Recognizing a helix and its neighboring strand on CysQ with a nanobody

A helix lying beside a short strand presents a binder with several kinds of chemistry at once. Nonpolar side chains can be shielded from water, but the charged groups and backbone around them need new partners if they are buried too. Such is the site considered here, on a 3'(2'),5'-bisphosphate nucleotidase CysQ family protein from Caulobacteraceae.

The target sequence, possibly one domain of the protein: PIRVRERPADAVALVSHSISDEDALRLAARNGCTQWQGMDSSLKFCLIAEGRFDAYPRTGPTSEWDTAAGQAVLEAAGGRVLAEDGRPLAYGKPGFLNGPFSAIGA

The starting nanobody (VHH): QVQLQESGGGLVQAGGSLRLSCAASGNTFSTMVLGWYRQAPGKEREFVAAITSSGTTEYADSVKGRFTISRDNAKNTVYLQMNSLKPEDTAVYYCASLKDNYWGQGTQVTVSS

Modelled complex:
């Protein structure tokens, strides 16, 4: 079984490979991370669930089918996926669209 | 390889000010995202402030309005101006390069009540 890691002092956020330094800093800081790594893989949820990274903040649009499997894997590993208001990312929304979210490990 | 060297720490009374400096070695300073972190005894290291190569800044909520980060690319130096200091600001302050995970040795700041 996989498990999120205890959050280290130099926690790492996964962000888009093409993200600007300004947006990366803002997203990392908002998620308690001191660094970031660019990643365009759909596997970001799994990487956090395996304890290799600490947060995946997303501001661009996604559909519920883009996030559901990854969220299930991450939550089973002890992580969380939170909407902008801090509540768990919900499903069954109109149009099956997500707003911004943060996928976090410990 | 980049080396970061902090200076300017010391003892100051509550309500006072200090200015920390962080000099970076090497020729990549102008592209770095630089920041300050602090660690009080028995606590986890926490973010204080950061500045991008374009001059965009971010601050922890606990220091907004009191601390100002700036950079001088000609001198390869980042600064943290700390005003209205509180005993809670007592910590070792570390300069860091956030994209490259380089850290300085730290400088002690002690704020007496």
């Amino acid at each position: 079984p996989i498990r999120v890691r205890e959050r280290p002092a130099d926690a790492v956020a996964l962000v888009s490979h093409s993200i600007s330094d300004e947006d990366a800093l803002r997203l990392a800081a908002r998620n308690g991370c001191t660094q970031w790594q660019g990643m365009d893989s759909s596997l970001k949820f799994c990487l956090i669930a395996e304890g290799r990274f600490d947060a995946y903040p997303r501001t661009g649009p996604t559909s519920e089918w883009d996030t559901a499997a990854g969220q299930a894997v991450l939550e089973a590993a002890g992580g969380r996926v939170l909407a902008e208001d801090g509540r768990p990312l919900a499903y069954g929304k109109p149009g099956f669209l997500n707003g911004p979210f943060s996928a976090i490990g410990a | 390889q980049v080396q970061l060297q902090e200076s300017g720490g010391g003892l100051v009374q509550a309500g006072g000010s200090l200015r920390l400096s962080c000099a970076a070695s090497g020729n990549t300073f102008s592209t770095m995202v630089l920041g300050w972190y602090r660690q009080a005894p028995g606590k986890e290291r926490e973010f204080v402030a950061a500045i991008t190569s374009s001059g965009t800044t971010e601050y922890a909520d606990s220091v907004k309005g009191r601390f100002t980060i700036s950079r001088d690319n000609a001198k390869n130096t980042v600064y943290l101006q700390m005003n209205s200091l509180k005993p809670e600001d007592t910590a070792v302050y570390y300069c860091a390069s956030l994209k490259d995970n380089y850290w300085g040795q730290g400088t002690q700041v002690t704020v007496s009540s």

All structures and effects on binding described here are computed predictions, and none is a laboratory measurement. Numbering is sequential along each chain and follows no antibody scheme. Each round edits the parent, meaning the best nanobody so far.

The target's helix carries D21, E22, L25, R26, A29 and R30, and a loop of G32, C33 and T34 leads into Q35 and W36 on the strand. Target A9 and D10 lie in another loop. At the start, the binder's CDR2 faces the helix, with A50 on target L25 and with T52 and S54 hydrogen bonded to target E22. Binder V33 and K99 both rest against target D21 and W36, while framework residues Y37 and F47 meet target T34 and A29, respectively.

Round 1 makes the edit A50M in CDR2, and predicted affinity decreases. The alanine sits against target L25, whereas the methionine variant cannot be placed on the target with confidence. A longer, flexible side chain may fit this space poorly despite being nonpolar. The starting design remains the parent.

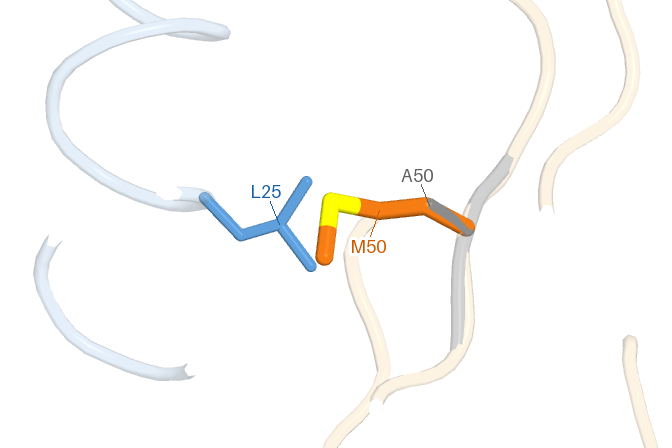
A50M beside target L25, with the variant laid onto the parent's pose, the old side chain in gray, the new one in orange and the target in blue. In every panel, a dashed line is a polar contact in that particular model; the text counts only contacts that most of the models share.

Round 2 combines V33I in CDR1 with A50Y and Y59R in CDR2, and comes out far ahead in the prediction. Where alanine reached only target L25, Y50 lies across L25, R26 and A29. A broad ring suits such a surface, which includes the hydrocarbon stem of an arginine. Binder position 33 leaves target D21 and W36 to join the cluster on L25, and binder R59 forms a backbone hydrogen bond to target R30, where the tyrosine had no lasting contact.

The whole nanobody shifts. Binder T52 gives up target D21 and E22, while binder Y37 gains contact with target G32 and a hydrogen bond to the backbone of C33. Binder R45 also bonds to the backbone of target A9. The gain cannot be assigned to any single edit, and all three pass into the new parent.

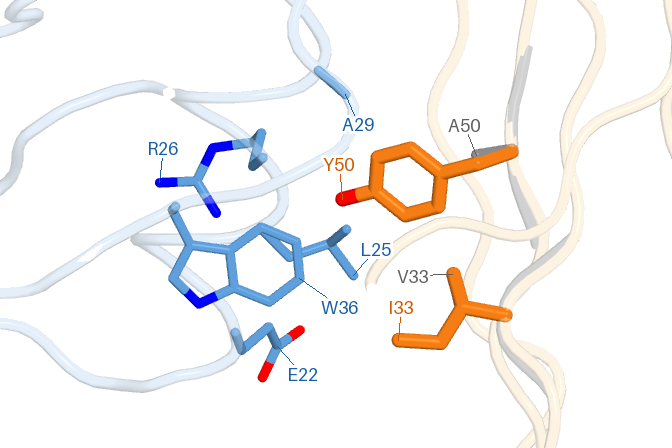
A50Y and V33I near target E22, L25, R26, A29 and W36, with the old binder laid onto the new pose.

Round 3 introduces L98W in CDR3, which is expected to reduce affinity greatly. The leucine fits against target L25 and T34, spanning helix and loop. Tryptophan keeps both contacts, reaches target A29 and donates a hydrogen bond to the backbone of C33. These added contacts do not explain the loss, although the large ring may strain the surrounding fit. The parent keeps L98.

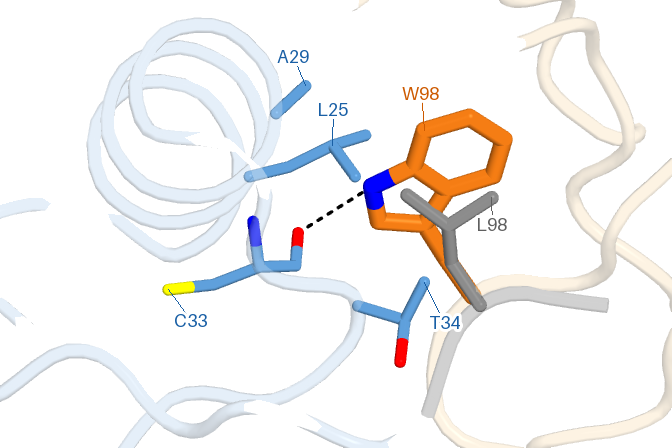
L98W among target L25, A29, C33 and T34.

In round 4, I33V, Y50A and K99R together come out far behind in the prediction. No reliable binding mode emerges. The first two edits trim the side chains covering target L25. The third alters a CDR3 lysine that leans on target W36 and pairs backbone to backbone with T34. Arginine could in principle keep that backbone bond, so lost helix coverage is a plausible cause, though the edits are not separated.

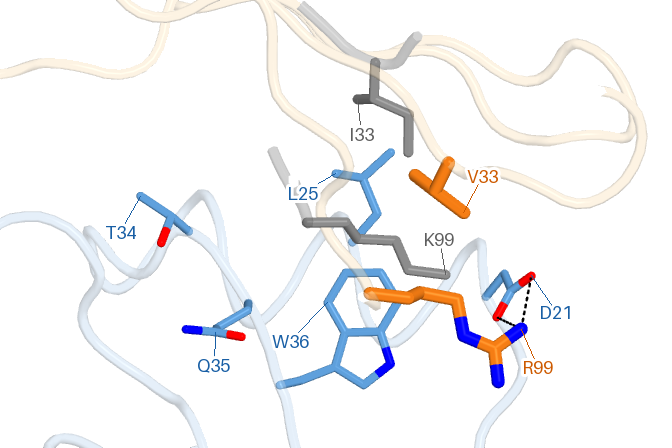
K99R and I33V with target D21, L25, T34, Q35 and W36.

Round 5 tries M32L in CDR1, and predicted affinity is essentially unchanged. Neither side chain makes a lasting contact with the target, which probably explains why one nonpolar residue can stand in for the other. The edit is not carried forward.

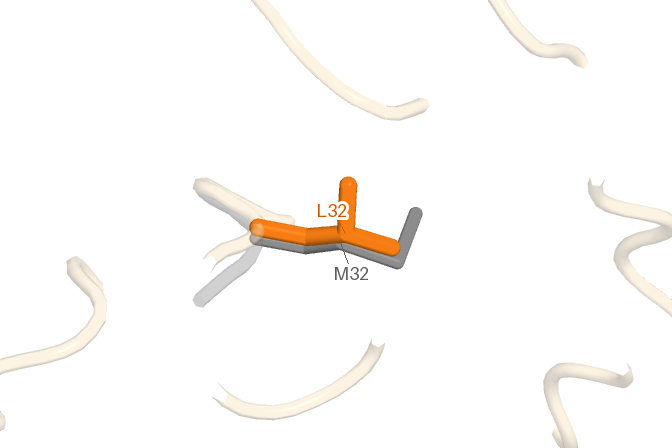
M32L, with no target residue close enough to be drawn.

Round 6 brings T52W, E58R and K99N, and predicted affinity decreases sharply. In the parent, E58 of CDR2 lies against target R26 and forms a salt bridge with R30, so an arginine here would face two positive charges. Tryptophan adds bulk where threonine only grazes target L25, and asparagine shortens the side chain resting on target W36. Any of these could contribute, but the variant's placement is too uncertain to show which.

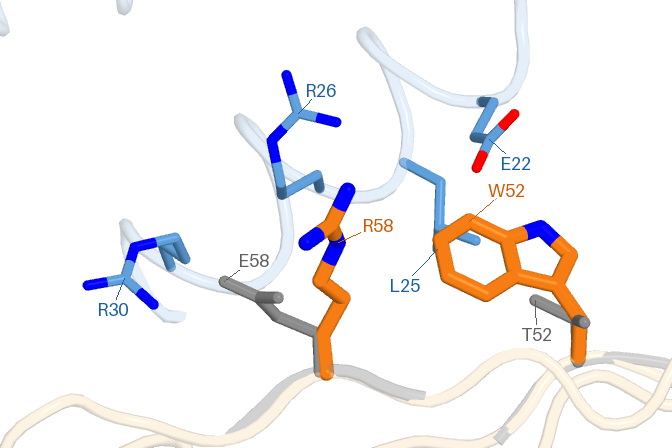
T52W and E58R near target E22, L25, R26 and R30, with the variant laid onto the parent's pose.

The edits of round 7, I33V, Y50D and L98F, are expected to reduce affinity by a wide margin. All three replace side chains that touch target L25, and the variant finds no convincing position. Aspartate might seem a partner for target R26, but it would also put a charge against nonpolar L25 and A29, where shedding water is likely to be costly.

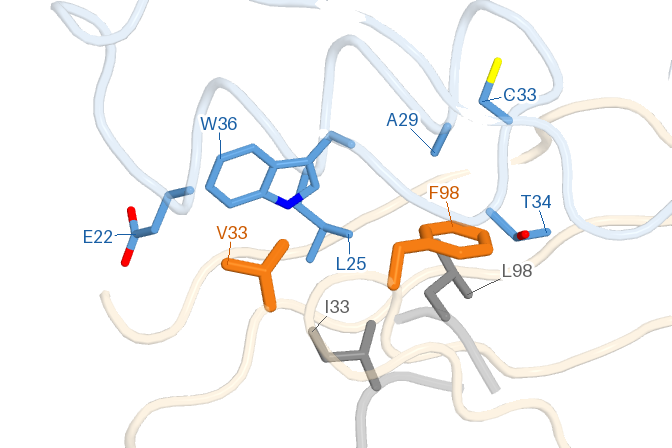
L98F and I33V with target E22, L25, A29, C33, T34 and W36.

Round 8 joins I33V and Y50D with E58Q, and the variant falls far behind in the prediction. Its docking is again unresolved, so keeping binder L98 does not rescue this combination. Glutamine is about the size of glutamate but lacks the charge for a salt bridge with target R30, a loss that may compound the removal of the tyrosine ring.

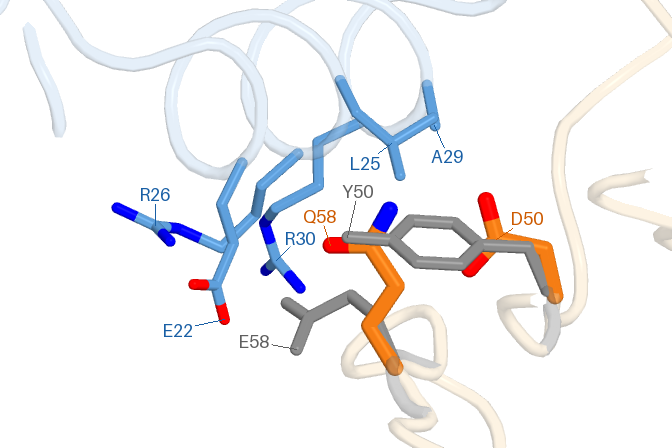
Y50D and E58Q beside target E22, L25, R26, A29 and R30, with the variant laid onto the parent's pose.

With T52S in CDR2, the sole edit of round 9, predicted affinity decreases. Threonine just brushes target L25, and serine, one methyl group smaller, has no persistent contact. So light a touch explains the result only partly. The branched threonine may also help hold the loop in shape, and the parent retains it.

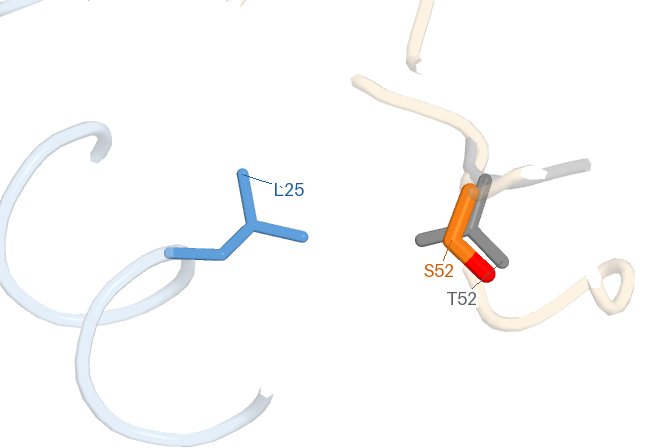
T52S beside target L25.

Round 10 makes the same substitution farther along CDR2, T56S, and comes out about level in the prediction. A glancing contact with target E22 disappears at no evident cost. A methyl group perhaps matters less beside this charged residue than beside the target's leucine. The round 2 design is still the parent.

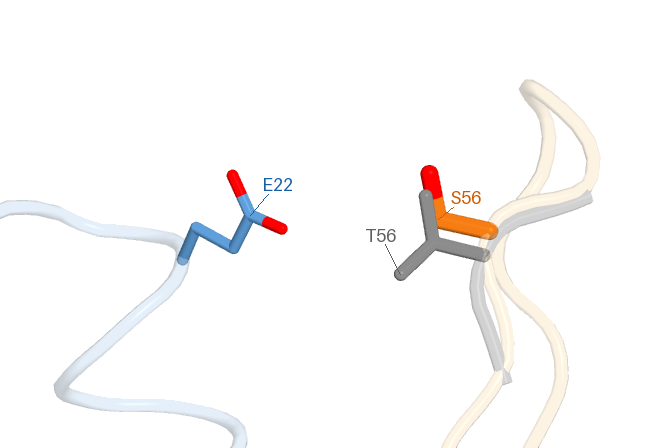
T56S beside target E22.

Round 11 installs three serines through E58S, L98S and N101S, and a large decrease in predicted affinity follows. Serine can offer neither the charge that binder E58 presents to target R30 nor the nonpolar surface that binder L98 sets against target L25 and T34. The parent's N101, in CDR3, touches target D10 and Q35 and hydrogen bonds to T34. With three simultaneous edits and no trustworthy model of the complex, the loss cannot be divided among them.

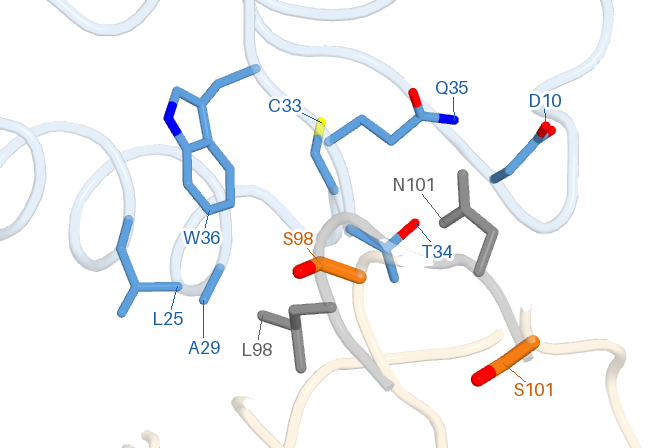
N101S and L98S near target D10, L25, T34 and Q35, with the variant laid onto the parent's pose.

Round 12 tests I33W alone, which is expected to reduce affinity severely. Isoleucine nestles against target L25, but with tryptophan the nanobody has no well-defined place on the target. The likely inference is that this position has room for a medium aliphatic side chain and too little for a double ring.

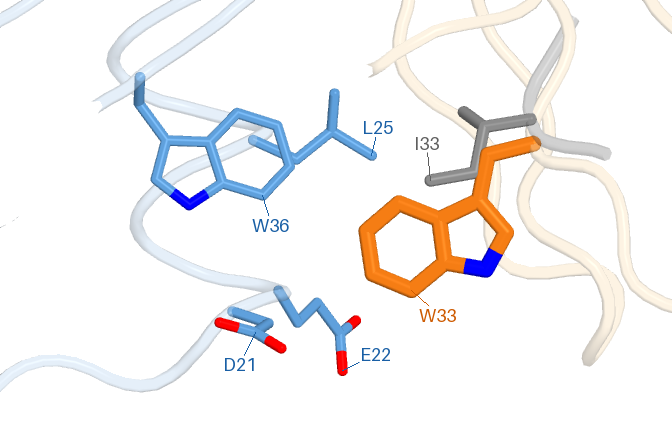
I33W with target D21, E22, L25 and W36.

In round 13, Y50A, T56S and D100Q leave the design far behind in the prediction. A50 keeps target L25 but cannot reach R26 or A29, and the nanobody slides toward its starting arrangement. Binder I33 picks up target D21 and W36 and binder S56 touches target E22, while the framework loses contacts with target G32 and A9. Since T56S alone is neutral and neither residue at binder position 100 steadily touches the target, the missing ring is the most likely cause.

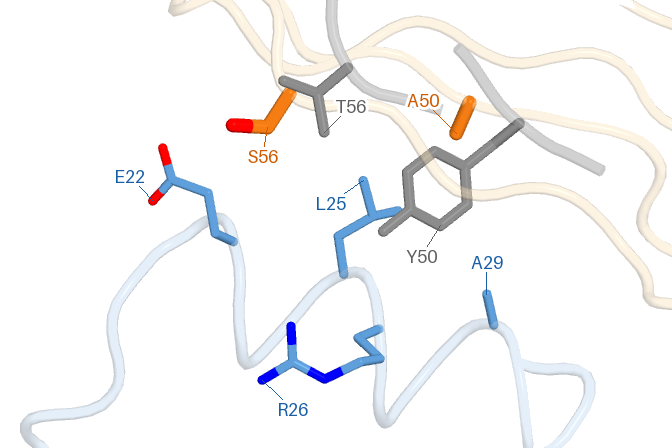
Y50A and T56S with target E22, L25, R26 and A29.

Round 14 applies Y50M, L98Y and K99W, and predicted affinity decreases steeply. The edits exchange the flat ring on the target's helix for a flexible chain and put two aromatic residues in CDR3, where the parent meets target L25, T34 and W36. No dependable geometry results. The outcome agrees with the earlier losses from methionine at 50 and a large ring at 98, and leaves the effect of K99W itself unknown.

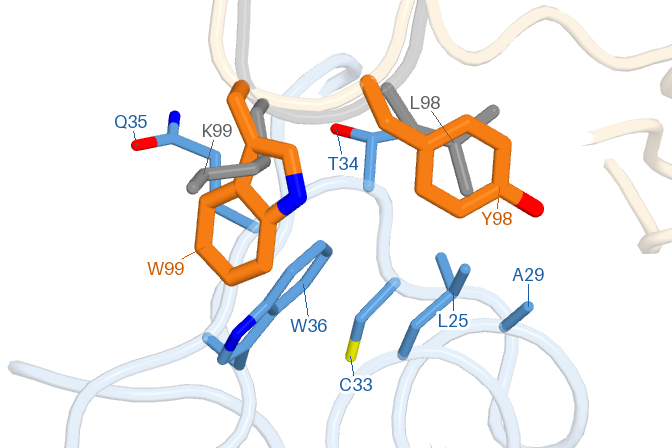
K99W and L98Y near target L25, A29, T34 and W36, with the variant laid onto the parent's pose.

Round 15 makes N101S by itself, and predicted affinity increases. Serine preserves the contacts with target D10 and Q35 and the hydrogen bond to T34, and adds a hydrogen bond to Q35. Nearby, binder W103 gains one to target D10. The shorter side chain may let these polar groups approach each other more favorably, which also suggests that the loss in round 11 involves the other two serines. This variant becomes the parent.

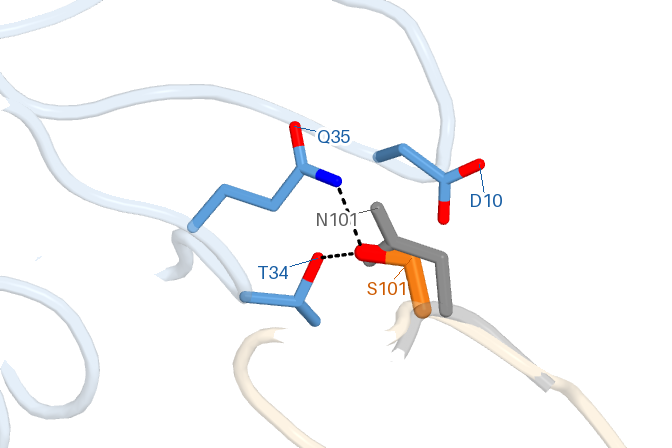
N101S among target D10, T34 and Q35.

Round 16 restores three starting residues through I33V, Y50A and R59Y, and comes out far behind in the prediction. Binder V33 returns to target D21 and W36, A50 touches only target L25, and position 59 loses its backbone bond to target R30. As the nanobody shifts, its T52 recovers a hydrogen bond to target E22, but its Y37 lets go of target G32 and C33. The round 2 edits therefore still matter as a group with S101 present, and they stay.

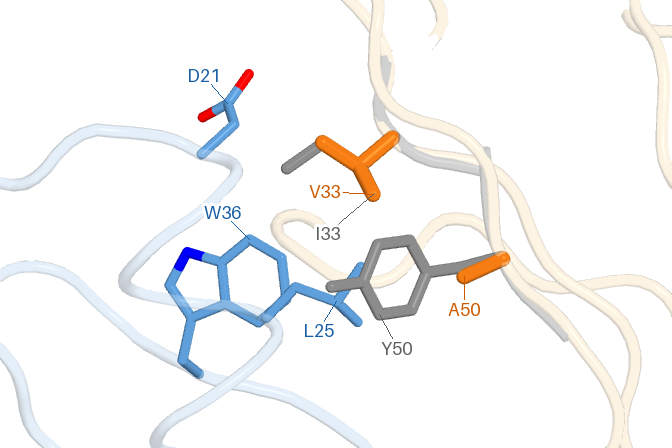
Y50A and I33V near target D21, L25 and W36, with the old binder laid onto the new pose.

Round 17 combines T31K in CDR1 with D100N and S101T in CDR3, a set expected to enhance affinity. T101 keeps the hydrogen bonds to target T34 and Q35 and the contact with D10, and now presses against T34 in place of Q35. Binder L98 also regains contact with target T34. Positions 31 and 100 have no stable target contact before or after, although their edits make the binder more positive. Threonine's extra methyl group is a reasonable explanation, but it is not tested alone. All three edits are kept.

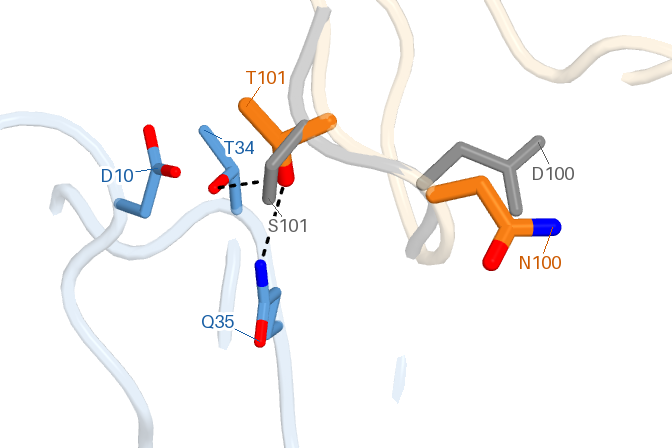
S101T and D100N with target D10, T34 and Q35.

The round 17 design is the best overall and stands far ahead of the start in the prediction. It carries T31K, V33I, A50Y, Y59R, D100N and N101T.

Its sequence: QVQLQESGGGLVQAGGSLRLSCAASGNTFSKMILGWYRQAPGKEREFVAYITSSGTTERADSVKGRFTISRDNAKNTVYLQMNSLKPEDTAVYYCASLKNTYWGQGTQVTVSS

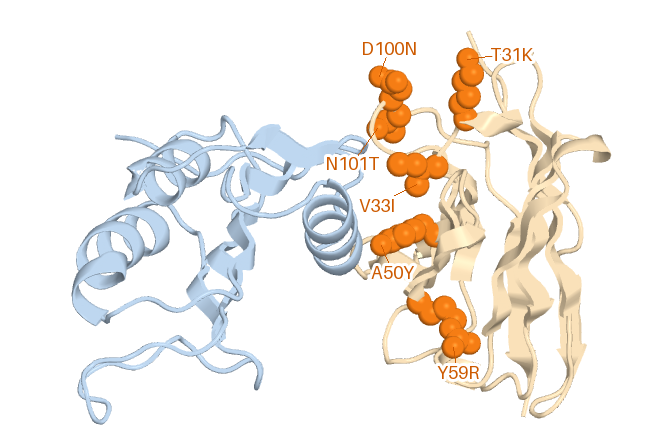
The final complex, with the target pale blue, the binder pale orange and the side chains that differ from the start as orange spheres.

On the helix, the predictions favor a fitted nonpolar cover for target L25, made of a tyrosine at binder position 50 that also spans target R26 and A29, with medium aliphatic side chains at binder positions 33 and 98. Threonine is preferred to serine at 52. Target R30 is met by salt bridges from binder E58 and D61, a backbone hydrogen bond from position 59 and the ring of F47.

Along the target's loops and strand, the predictions favor hydrogen bonds: binder Y37 to the backbone of target C33, the backbone of binder K99 to that of target T34, a small hydroxyl side chain at binder position 101 to target T34 and Q35, and binder W103 to target D10. Binder positions 32 and 56 tolerate conservative edits. The predictions disfavor tryptophan at 33 or 98, methionine at 50, and every tested combination that gives up the ring at 50 or the negative charge at 58.